The target is a glyoxalase/bleomycin resistance protein/dioxygenase from Gammaproteobacteria.

Target sequence: MPAKGIHHIGLTVNNWAVSAPFYKTLAAALGASPFIENEGAPHRRENGNVIIFAGPDFMFSVWEAFEENKSNQFKDYNVGLHHFAFNAVSREAVNELYEQMKAIGAEIVDAPQEYDYVPGYYAVFFRDPDGLRIEYAYVPG

Starting nanobody, numbered sequentially along the chain like the target: QVQLQESGGGLVQAGGSLRLSCAVSGITSKIYVNYWYRQAPGKQRELVAIINGVDFPYYADSAKGRFTISRDNTKNTVYLQMDNLKPEDTAVYYCNAFFLATDYWGQGTQVTVSS

Predicted complex (target, then binder):
């Protein structure tokens, strides 16, 4: 039987003071809400900083890195996560997220534009504070 | 420049209703998140309800079925309708707006539910 899709993605972030507001801004634009914030993730970190975001059809979470691991940084084409993408409901949603990411000083990799994967594929690429590549894509259909 | 002003708190008997309002000024975008929090004496501040950037609500377990969050985007005002109030709902209720990586807080409004 086929999978229904990705249920969630968990991300580890370095500077909580910078990354938490970034991801809360991203989540707000995606229509996701923080339903667990700093509750203490009992399975990994009793006192650790964590936010779990729940959207209509997806979830994602951000977890503060252990202090001894904070020298690690994302680099393009390192083994691991290359990028990930959220589904946008419209081209307007892609443009709105782009403007909000600019307003908070996020690095823009590609401004909103069409891509040749399928007709009308419209996406923006940007980075989180650790350099992780994130895409917001509208696929007509 | 962003300011939040709560109103609608007061004294009410158990089983009663109150509607809290939070007027938000200084935000021109509709894409921001509003929270209601409360803090009872001697307790930590706790989440009550969220209305996100697409007006979808979320409720803490203590609020489900009794409280309704809503937002009037033409008045930039968020509401918390509280029905079937109980003495344990007694707290200072705080409005929050989160916009562009920044939290903005109101001063709080007291709700007191008598038995």
């Amino acid at each position: 039987m086929p999978a229904k899709g990705i249920h969630h993605i968990g991300l580890t972030v370095n500077n909580w003071a910078v990354s938490a507001p970034f991801y809360k801004t991203l989540a707000a634009a995606l229509g996701a809400s923080p339903f667990i914030e700093n509750e203490g993730a009992p399975h990994r970190r009793e006192n650790g900083n964590v936010i779990i975001f729940a959207g209509p059809d997806f979830m994602f979470s951000v977890w503060e890195a252990f202090e001894e691991n904070k020298s690690n940084q994302f680099k393009d084409y390192n083994v691991g996560l290359h990028h990930f993408a959220f589904n946008a409901v419209s081209r307007e949603a892609v443009n709105e997220l782009y403007e909000q990411m600019k307003a908070i000083g996020a690095e823009i990799v590609d401004a909103p534009q069409e891509y040749d994967y399928v007709p009308g594929y419209y996406a923006v690429f940007f980075r989180d504070p650790d350099g992780l590549r994130i895409e917001y894509a509208y696929v007509p259909g | 420049q962003v300011q939040l002003q709560e109103s609608g708190g007061g004294l009410v008997q158990a089983g009663g209703s109150l509607r809290l309002s939070c007027a938000v000024s200084g935000i021109t975008s509709k894409i921001y998140v509003n929270y209601w929090y409360r803090q009872a004496p001697g307790k930590q501040r706790e989440l009550v309800a969220i209305i996100n950037g697409v007006d979808f609500p979320y409720y803490a377990d203590s609020a489900k079925g009794r409280f309704t969050i809503s937002r009037d985007n033409t008045k930039n005002t968020v509401y918390l309708q509280m029905d079937n109030l109980k003495p344990e709902d007694t707290a200072v209720y705080y409005c929050n707006a989160f916009f562009l990586a920044t939290d903005y807080w109101g001063q709080g409004t007291q709700v007191t539910v008598s038995s």

All structures and changes in binding described here come from computer predictions, with nothing measured at the bench.

What does A101Q, in the nanobody's CDR3, do to the starting design? It brings a predicted loss. A101 rests against target P21 and hydrogen bonds through its backbone to target T25, both in a helix. With glutamine, the model finds no reliable binding pose. This long, flexible side chain may be hard to seat there. The starting design remains the incumbent, the best so far.

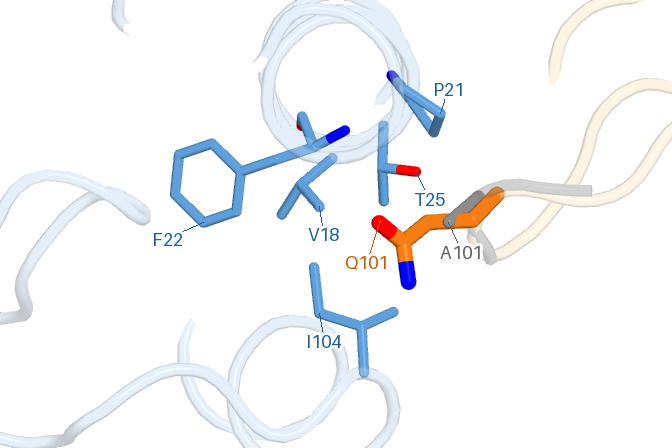
A101Q near target P21, F22, T25 and I104, with the old side chain in gray, the new one in orange and target residues in blue. These views use one predicted model apiece and draw its polar contacts as dashes; only those that persist from model to model count as bonds in the text.

How does I50D/L100P, spanning CDR2 and CDR3, compare? It scores far below the incumbent and is dropped. Binder I50 lies against target P34, and L100 against the helical target residues Q100, A103 and I104. The variant cannot be placed with confidence. Aspartate puts charge at a nonpolar contact and proline constrains the loop, so either could be responsible.

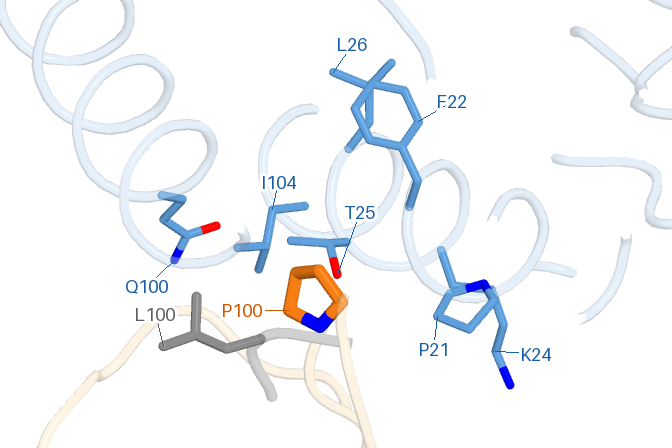
L100P, laid onto the incumbent's pose, near target T25, Q100 and I104.

What happens with G53F/L100Y, which puts aromatic rings into CDR2 and CDR3? The result is a large predicted loss, with no dependable pose. Binder G53 only grazes target A28, while L100 nestles against target Q100, A103 and I104. Either ring might crowd the interface, and replacing glycine also restricts the backbone. Neither mutation is kept.

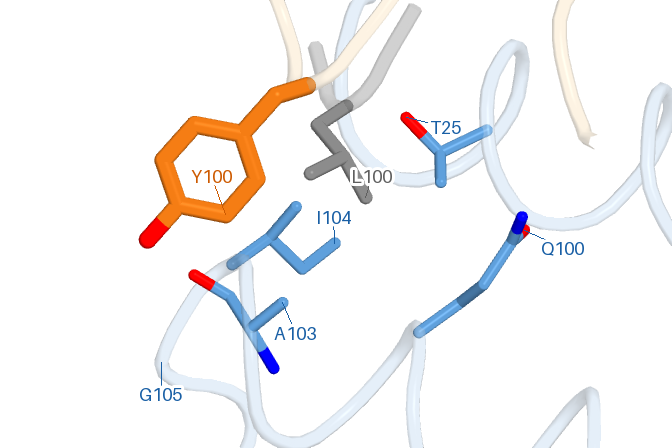
L100Y, overlaid on the incumbent's pose, with target T25, Q100, A103 and I104.

How do methionines in CDR1 and CDR2, Y35M/N52M, fare? They underperform badly in silico and are discarded. Binder Y35 leans on target P34, and N52 hydrogen bonds to target S33 and the backbone of G31. Methionine offers neither a flat ring for the proline nor an amide for those bonds, which may be why the model no longer settles on a pose.

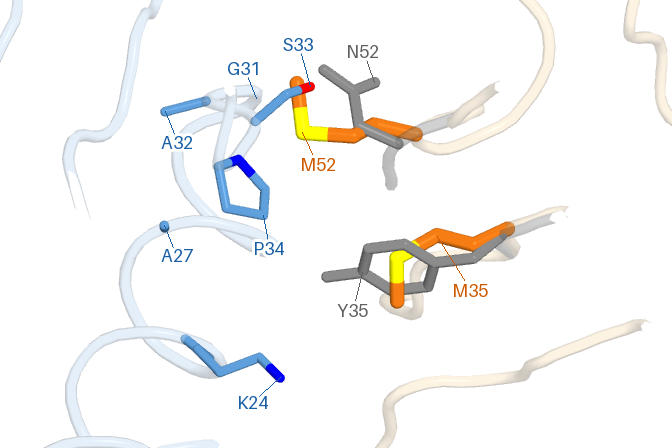
Y35M/N52M, laid onto the incumbent's pose, beside target G31, A32, S33 and P34.

What about Y35D/N52W at the same positions? This variant also scores far below the incumbent, which stays. Its placement is again uncertain. Aspartate replaces the ring on target P34 with a charge, and tryptophan replaces the small amide at target G31 and S33 with bulk. The two rounds suggest that at least one of binder Y35 and N52 matters, without showing which.

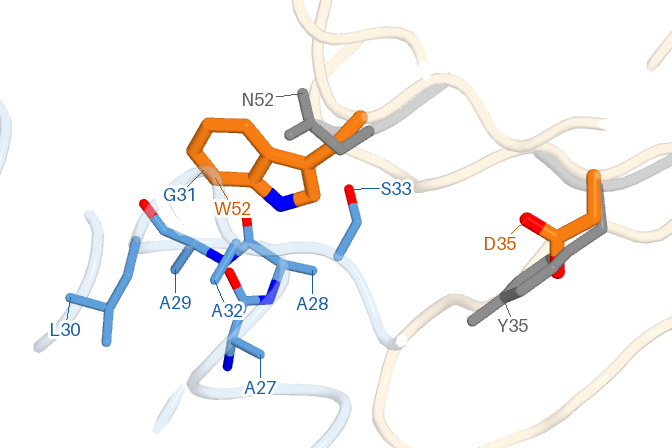
Y35D/N52W, superposed on the incumbent's pose, with target A28, G31, A32 and S33.

Where does S29N/L100V, in CDR1 and CDR3, leave the design? It suffers a large predicted loss and is set aside. Binder S29 only brushes target Q100, whereas L100 sits against Q100, A103 and I104. No trustworthy pose emerges. Valine is hydrophobic but may be too short to reach that helix, although the asparagine could also contribute.

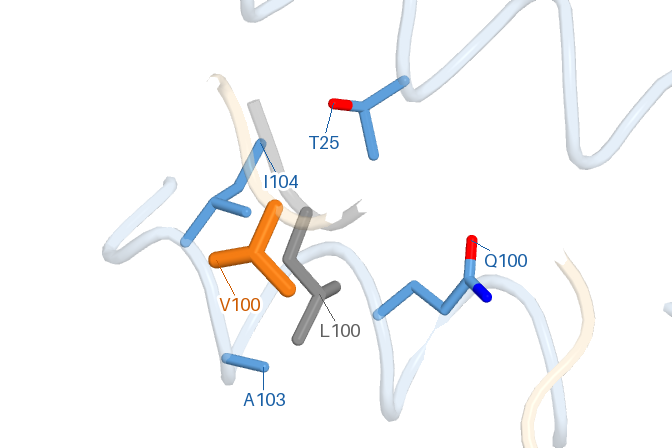
L100V, laid onto the incumbent's pose, facing target T25, Q100, A103 and I104.

What is the effect of I31L in CDR1? It yields a predicted gain and joins the incumbent. Binder I31 touches target A29 and E96; leucine keeps only A29, while nearby binder V33 picks up target S33. Moving the side chain's branch away from the backbone may let CDR1 settle differently, but the contacts do not clearly explain the gain.

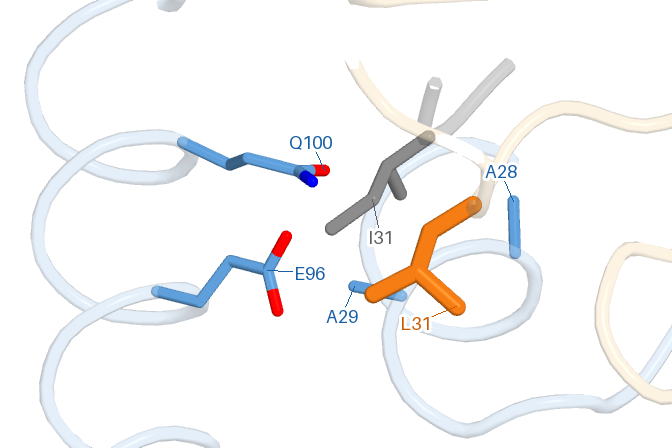
I31L among target A28, A29, E96 and Q100.

How does Y58V/L100H, in CDR2 and CDR3, perform on this background? It falls far below the incumbent's score and is not retained. Binder Y58 covers target F35 and I36, and L100 still meets Q100, A103 and I104. The variant has no convincing pose. Valine offers less surface than tyrosine and histidine is more polar than leucine, but their effects cannot be separated.

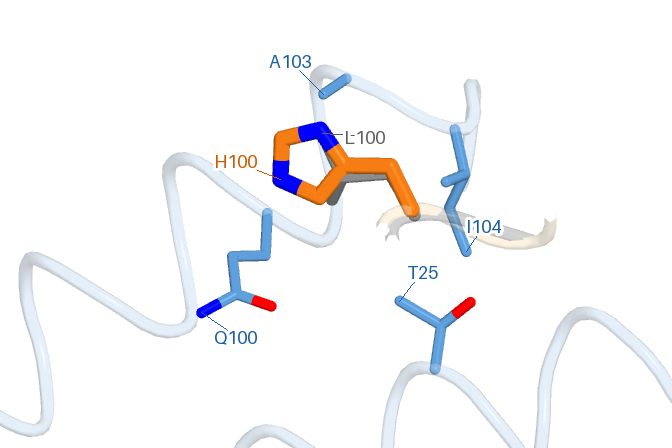
L100H with target T25, Q100, A103 and I104.

What does L100S do on its own? It causes a large predicted loss, so leucine stays. Serine is too short and polar to reproduce the packing against target Q100, A103 and I104, and the model loses confidence in the pose. This round isolates position 100, supporting the inference that leucine acts as a hydrophobic anchor for CDR3.

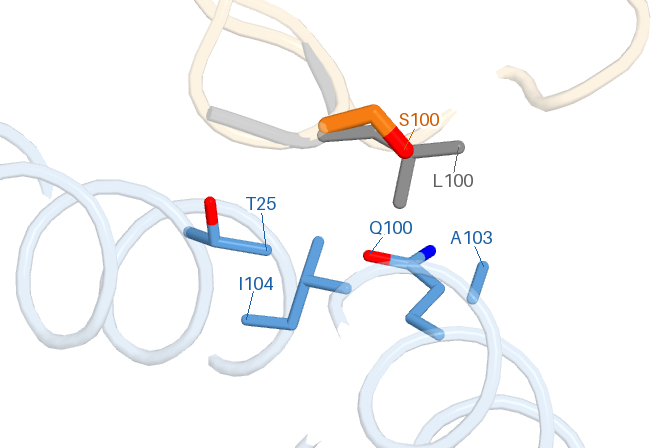
L100S, overlaid on the incumbent's pose, near target T25, Q100, A103 and I104.

How does the design respond to F98W in CDR3? It underperforms the incumbent by a wide margin in silico. Binder F98 rests on target K24, whose side chain has a long nonpolar stem. With tryptophan, no reliable pose is found. The larger ring may be difficult to accommodate in this particular design, though the contacts give no firm explanation. Phenylalanine stays.

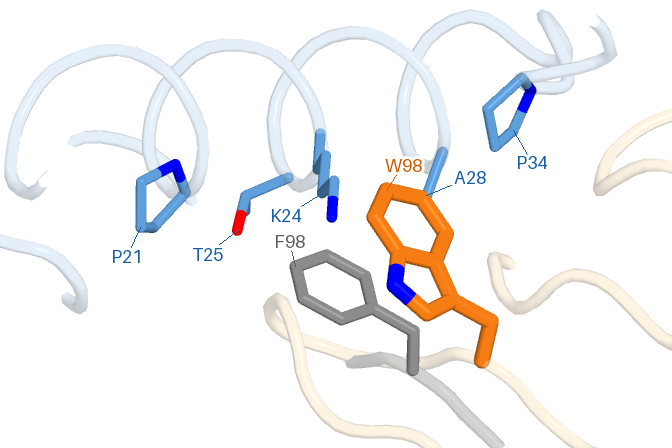
F98W beside target P21, K24, T25 and A28.

What comes of tyrosines in CDR2 and CDR3, F56Y/L100Y? The pair scores far below the incumbent and is dropped. Binder F56 has only a glancing contact with target S33, while L100 packs against Q100, A103 and I104. The pose becomes uncertain. L100Y has now accompanied a large predicted loss with two different partners, making it the likelier cause, though it is not tested alone.

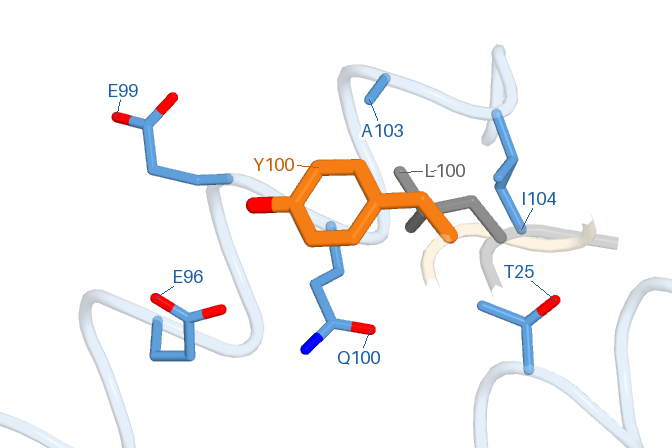
L100Y with target T25, Q100, A103 and I104.

How does L31S/A101N, in CDR1 and CDR3, measure up? It outperforms the incumbent in silico, and both mutations are carried forward. Binder S31 trades leucine's contact with target A29 for a hydrogen bond to target Q100, and binder V33 loses target S33. N101 preserves alanine's contact with target P21 and backbone bond to T25, adding packing on I104 and a further hydrogen bond to T25.

Asparagine is one carbon shorter than the glutamine tried earlier, which may position its amide better. Either mutation, or both, could supply the gain.

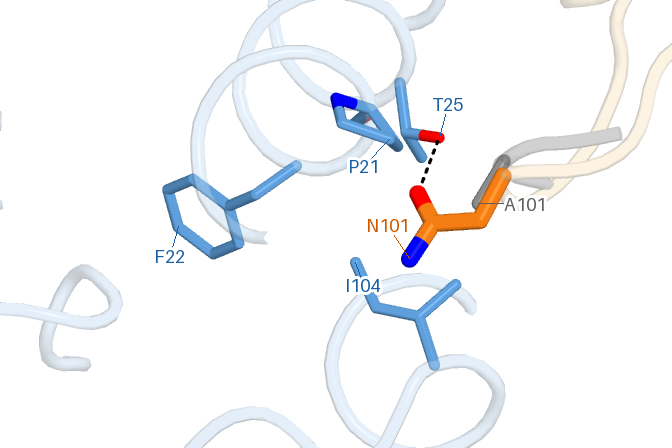
A101N among target P21, F22, T25 and I104.

What follows from Y58I in CDR2? A predicted gain makes this variant the incumbent. Going into the round, binder Y58 contacts target F35; isoleucine keeps that contact and adds target S33. A more compact side chain may fit this target loop better, and the ring is evidently not required in the model.

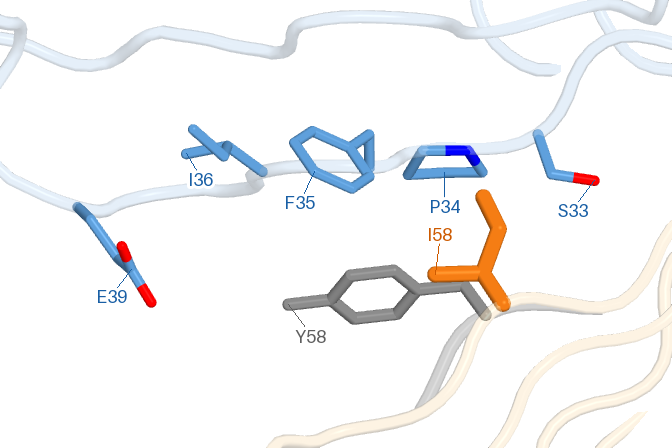
Y58I along target S33, P34, F35 and I36.

What does Y35V/F56W, in CDR1 and CDR2, change? It produces a large predicted loss and is discarded. Binder Y35 lies on target P34, but valine makes no consistent contact. Binder F56, which now spans target A54, G55 and P56, gives way to a tryptophan touching only P56. Binder I58 also loses target S33 and F35. The interface seems to loosen across this region, and either mutation could be the cause.

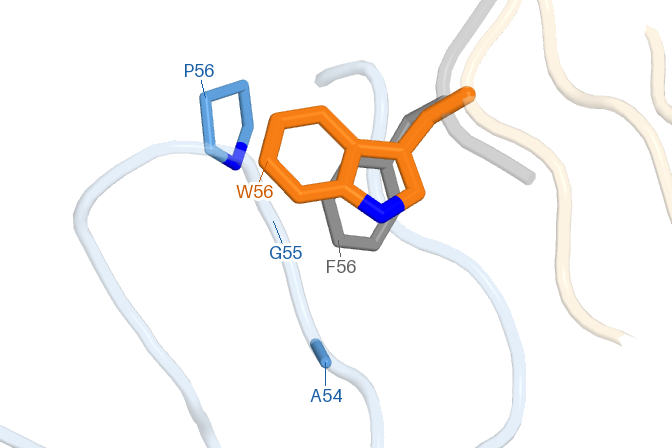
F56W near target A54, G55 and P56.

How does V54N/I58S, both in CDR2, compare? It scores above the incumbent and takes its place. Binder N54 rests on target G31, as valine does. S58 gives up isoleucine's contact with target S33, keeps F35 and hydrogen bonds to the backbone of I36. Binder I50 and framework L47 now reach target I36, and binder V33 regains target S33, while binder S29 loses a hydrogen bond to target Q100.

A small hydroxyl side chain may let the target loop draw closer to those hydrophobic residues, although N54 could share the credit.

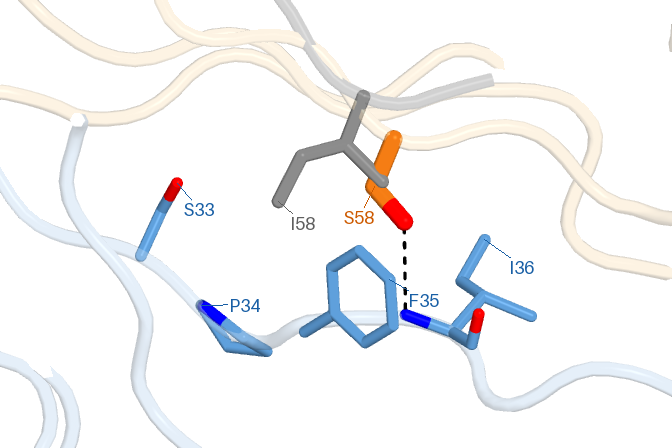
I58S next to target S33, P34, F35 and I36.

What happens when S31L/S58I restores earlier residues in CDR1 and CDR2? The variant underperforms heavily in silico, so both serines stay. Binder S31 by now only skims target A28, A29, E96 and Q100, and leucine packs against A29 and E96. I58 touches target S33 and I36 but lacks serine's F35 contact and hydrogen bond to the I36 backbone. Binder L100 gains target A103, yet binder V33 loses target S33, and N52 no longer packs on target A32 and S33.

Weaker engagement of that loop plausibly outweighs the added packing. Both restored residues brought predicted gains earlier, so their value appears to depend on the rest of the design.

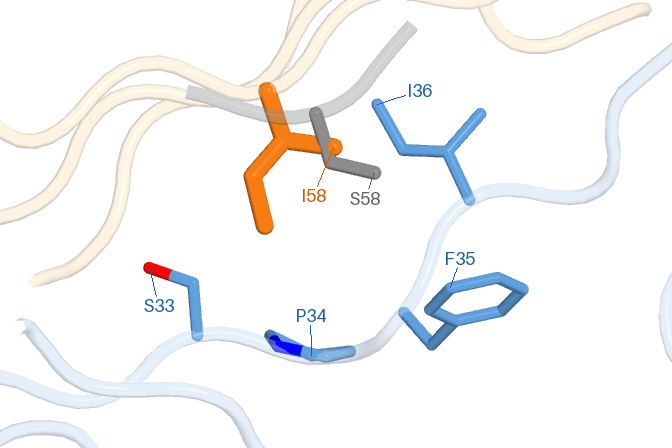
S58I beside target S33, P34, F35 and I36.

How does L100D in CDR3 fare? It scores far below the incumbent, and no credible pose is found. Binder L100 lies against target Q100 and I104. Aspartate branches like leucine but carries a charge, which would be costly to bury against a hydrophobic side chain. Together with L100S, this suggests that the site needs nonpolar surface. Leucine is retained.

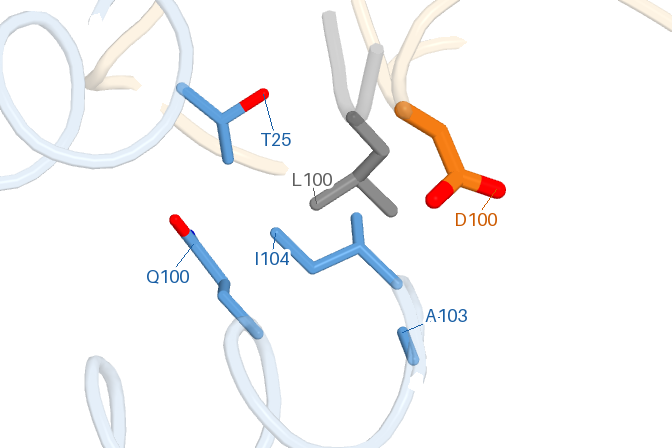
L100D, laid onto the incumbent's pose, near target T25, Q100, A103 and I104.

What does F98W do in the present background? It scores about level with the incumbent, which stays. Binder F98 now packs on target P21, K24 and T25; tryptophan keeps P21 and K24 and hydrogen bonds to T25. Binder N52 also gains packing on target G31, and N54 a hydrogen bond to its backbone, without a net predicted benefit. The same mutation caused a large predicted loss earlier, so the intervening changes may have made the interface more tolerant.

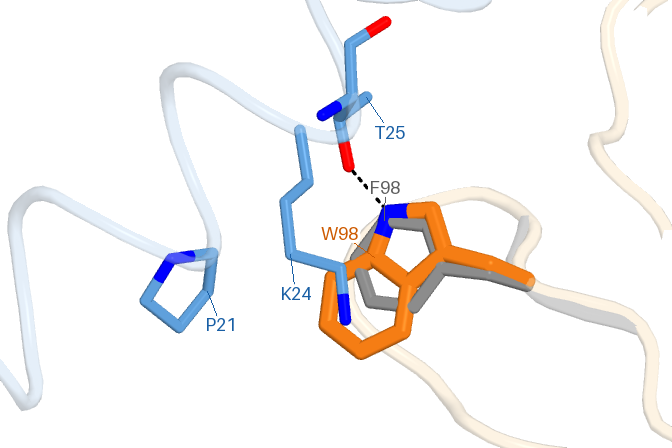
F98W against target P21, K24 and T25.

The best design overall carries I31S/V54N/Y58S/A101N. It scores far above the starting nanobody, and its interface is predicted with confidence.

Final sequence: QVQLQESGGGLVQAGGSLRLSCAVSGITSKSYVNYWYRQAPGKQRELVAIINGNDFPSYADSAKGRFTISRDNTKNTVYLQMDNLKPEDTAVYYCNAFFLNTDYWGQGTQVTVSS

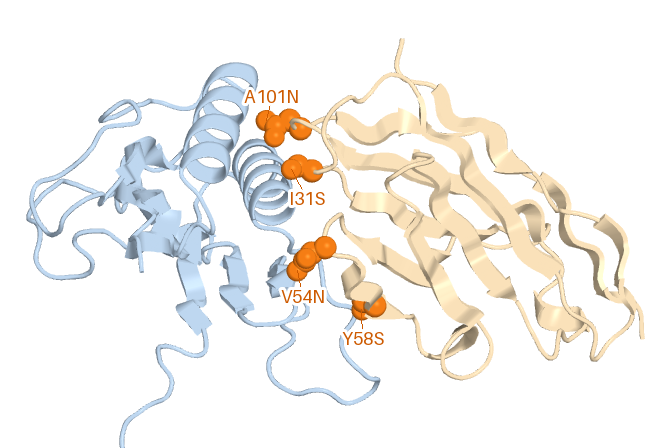
The final complex, with the target in pale blue, the binder in pale orange and side chains that differ from the start as orange spheres.

What does this target want from a binder? At its helices, the predictions favor leucine at binder position 100 against target Q100 and I104, and an aromatic ring at 98 against P21, K24 and T25, with phenylalanine the safer choice. At 101 they favor a compact residue, with asparagine able to hydrogen bond to target T25. Serine at binder 31 accompanies it in the best design, and nearby S29 hydrogen bonds to target E96.

Along the target loop from G31 to I36, the predictions favor a mix of packing and short polar side chains. Binder V33, Y35, L47 and I50 provide nonpolar surface, while N52 bonds to target S33 and the G31 backbone, and S58 to the I36 backbone. Binder N54 rests on target G31, and F56 covers target A54, G55 and P56. At the edge, framework K64 bonds to target N38, and D61 to the backbone of target E39 despite their like charges; neither position is tested.

The predictions most clearly disfavor serine or aspartate at binder 100, and every other replacement there also comes with a large predicted loss, though alongside a second mutation. They also argue against glutamine at 101, restoring L31 and I58 together, and the tested pairs that replace Y35 along with N52 or F56.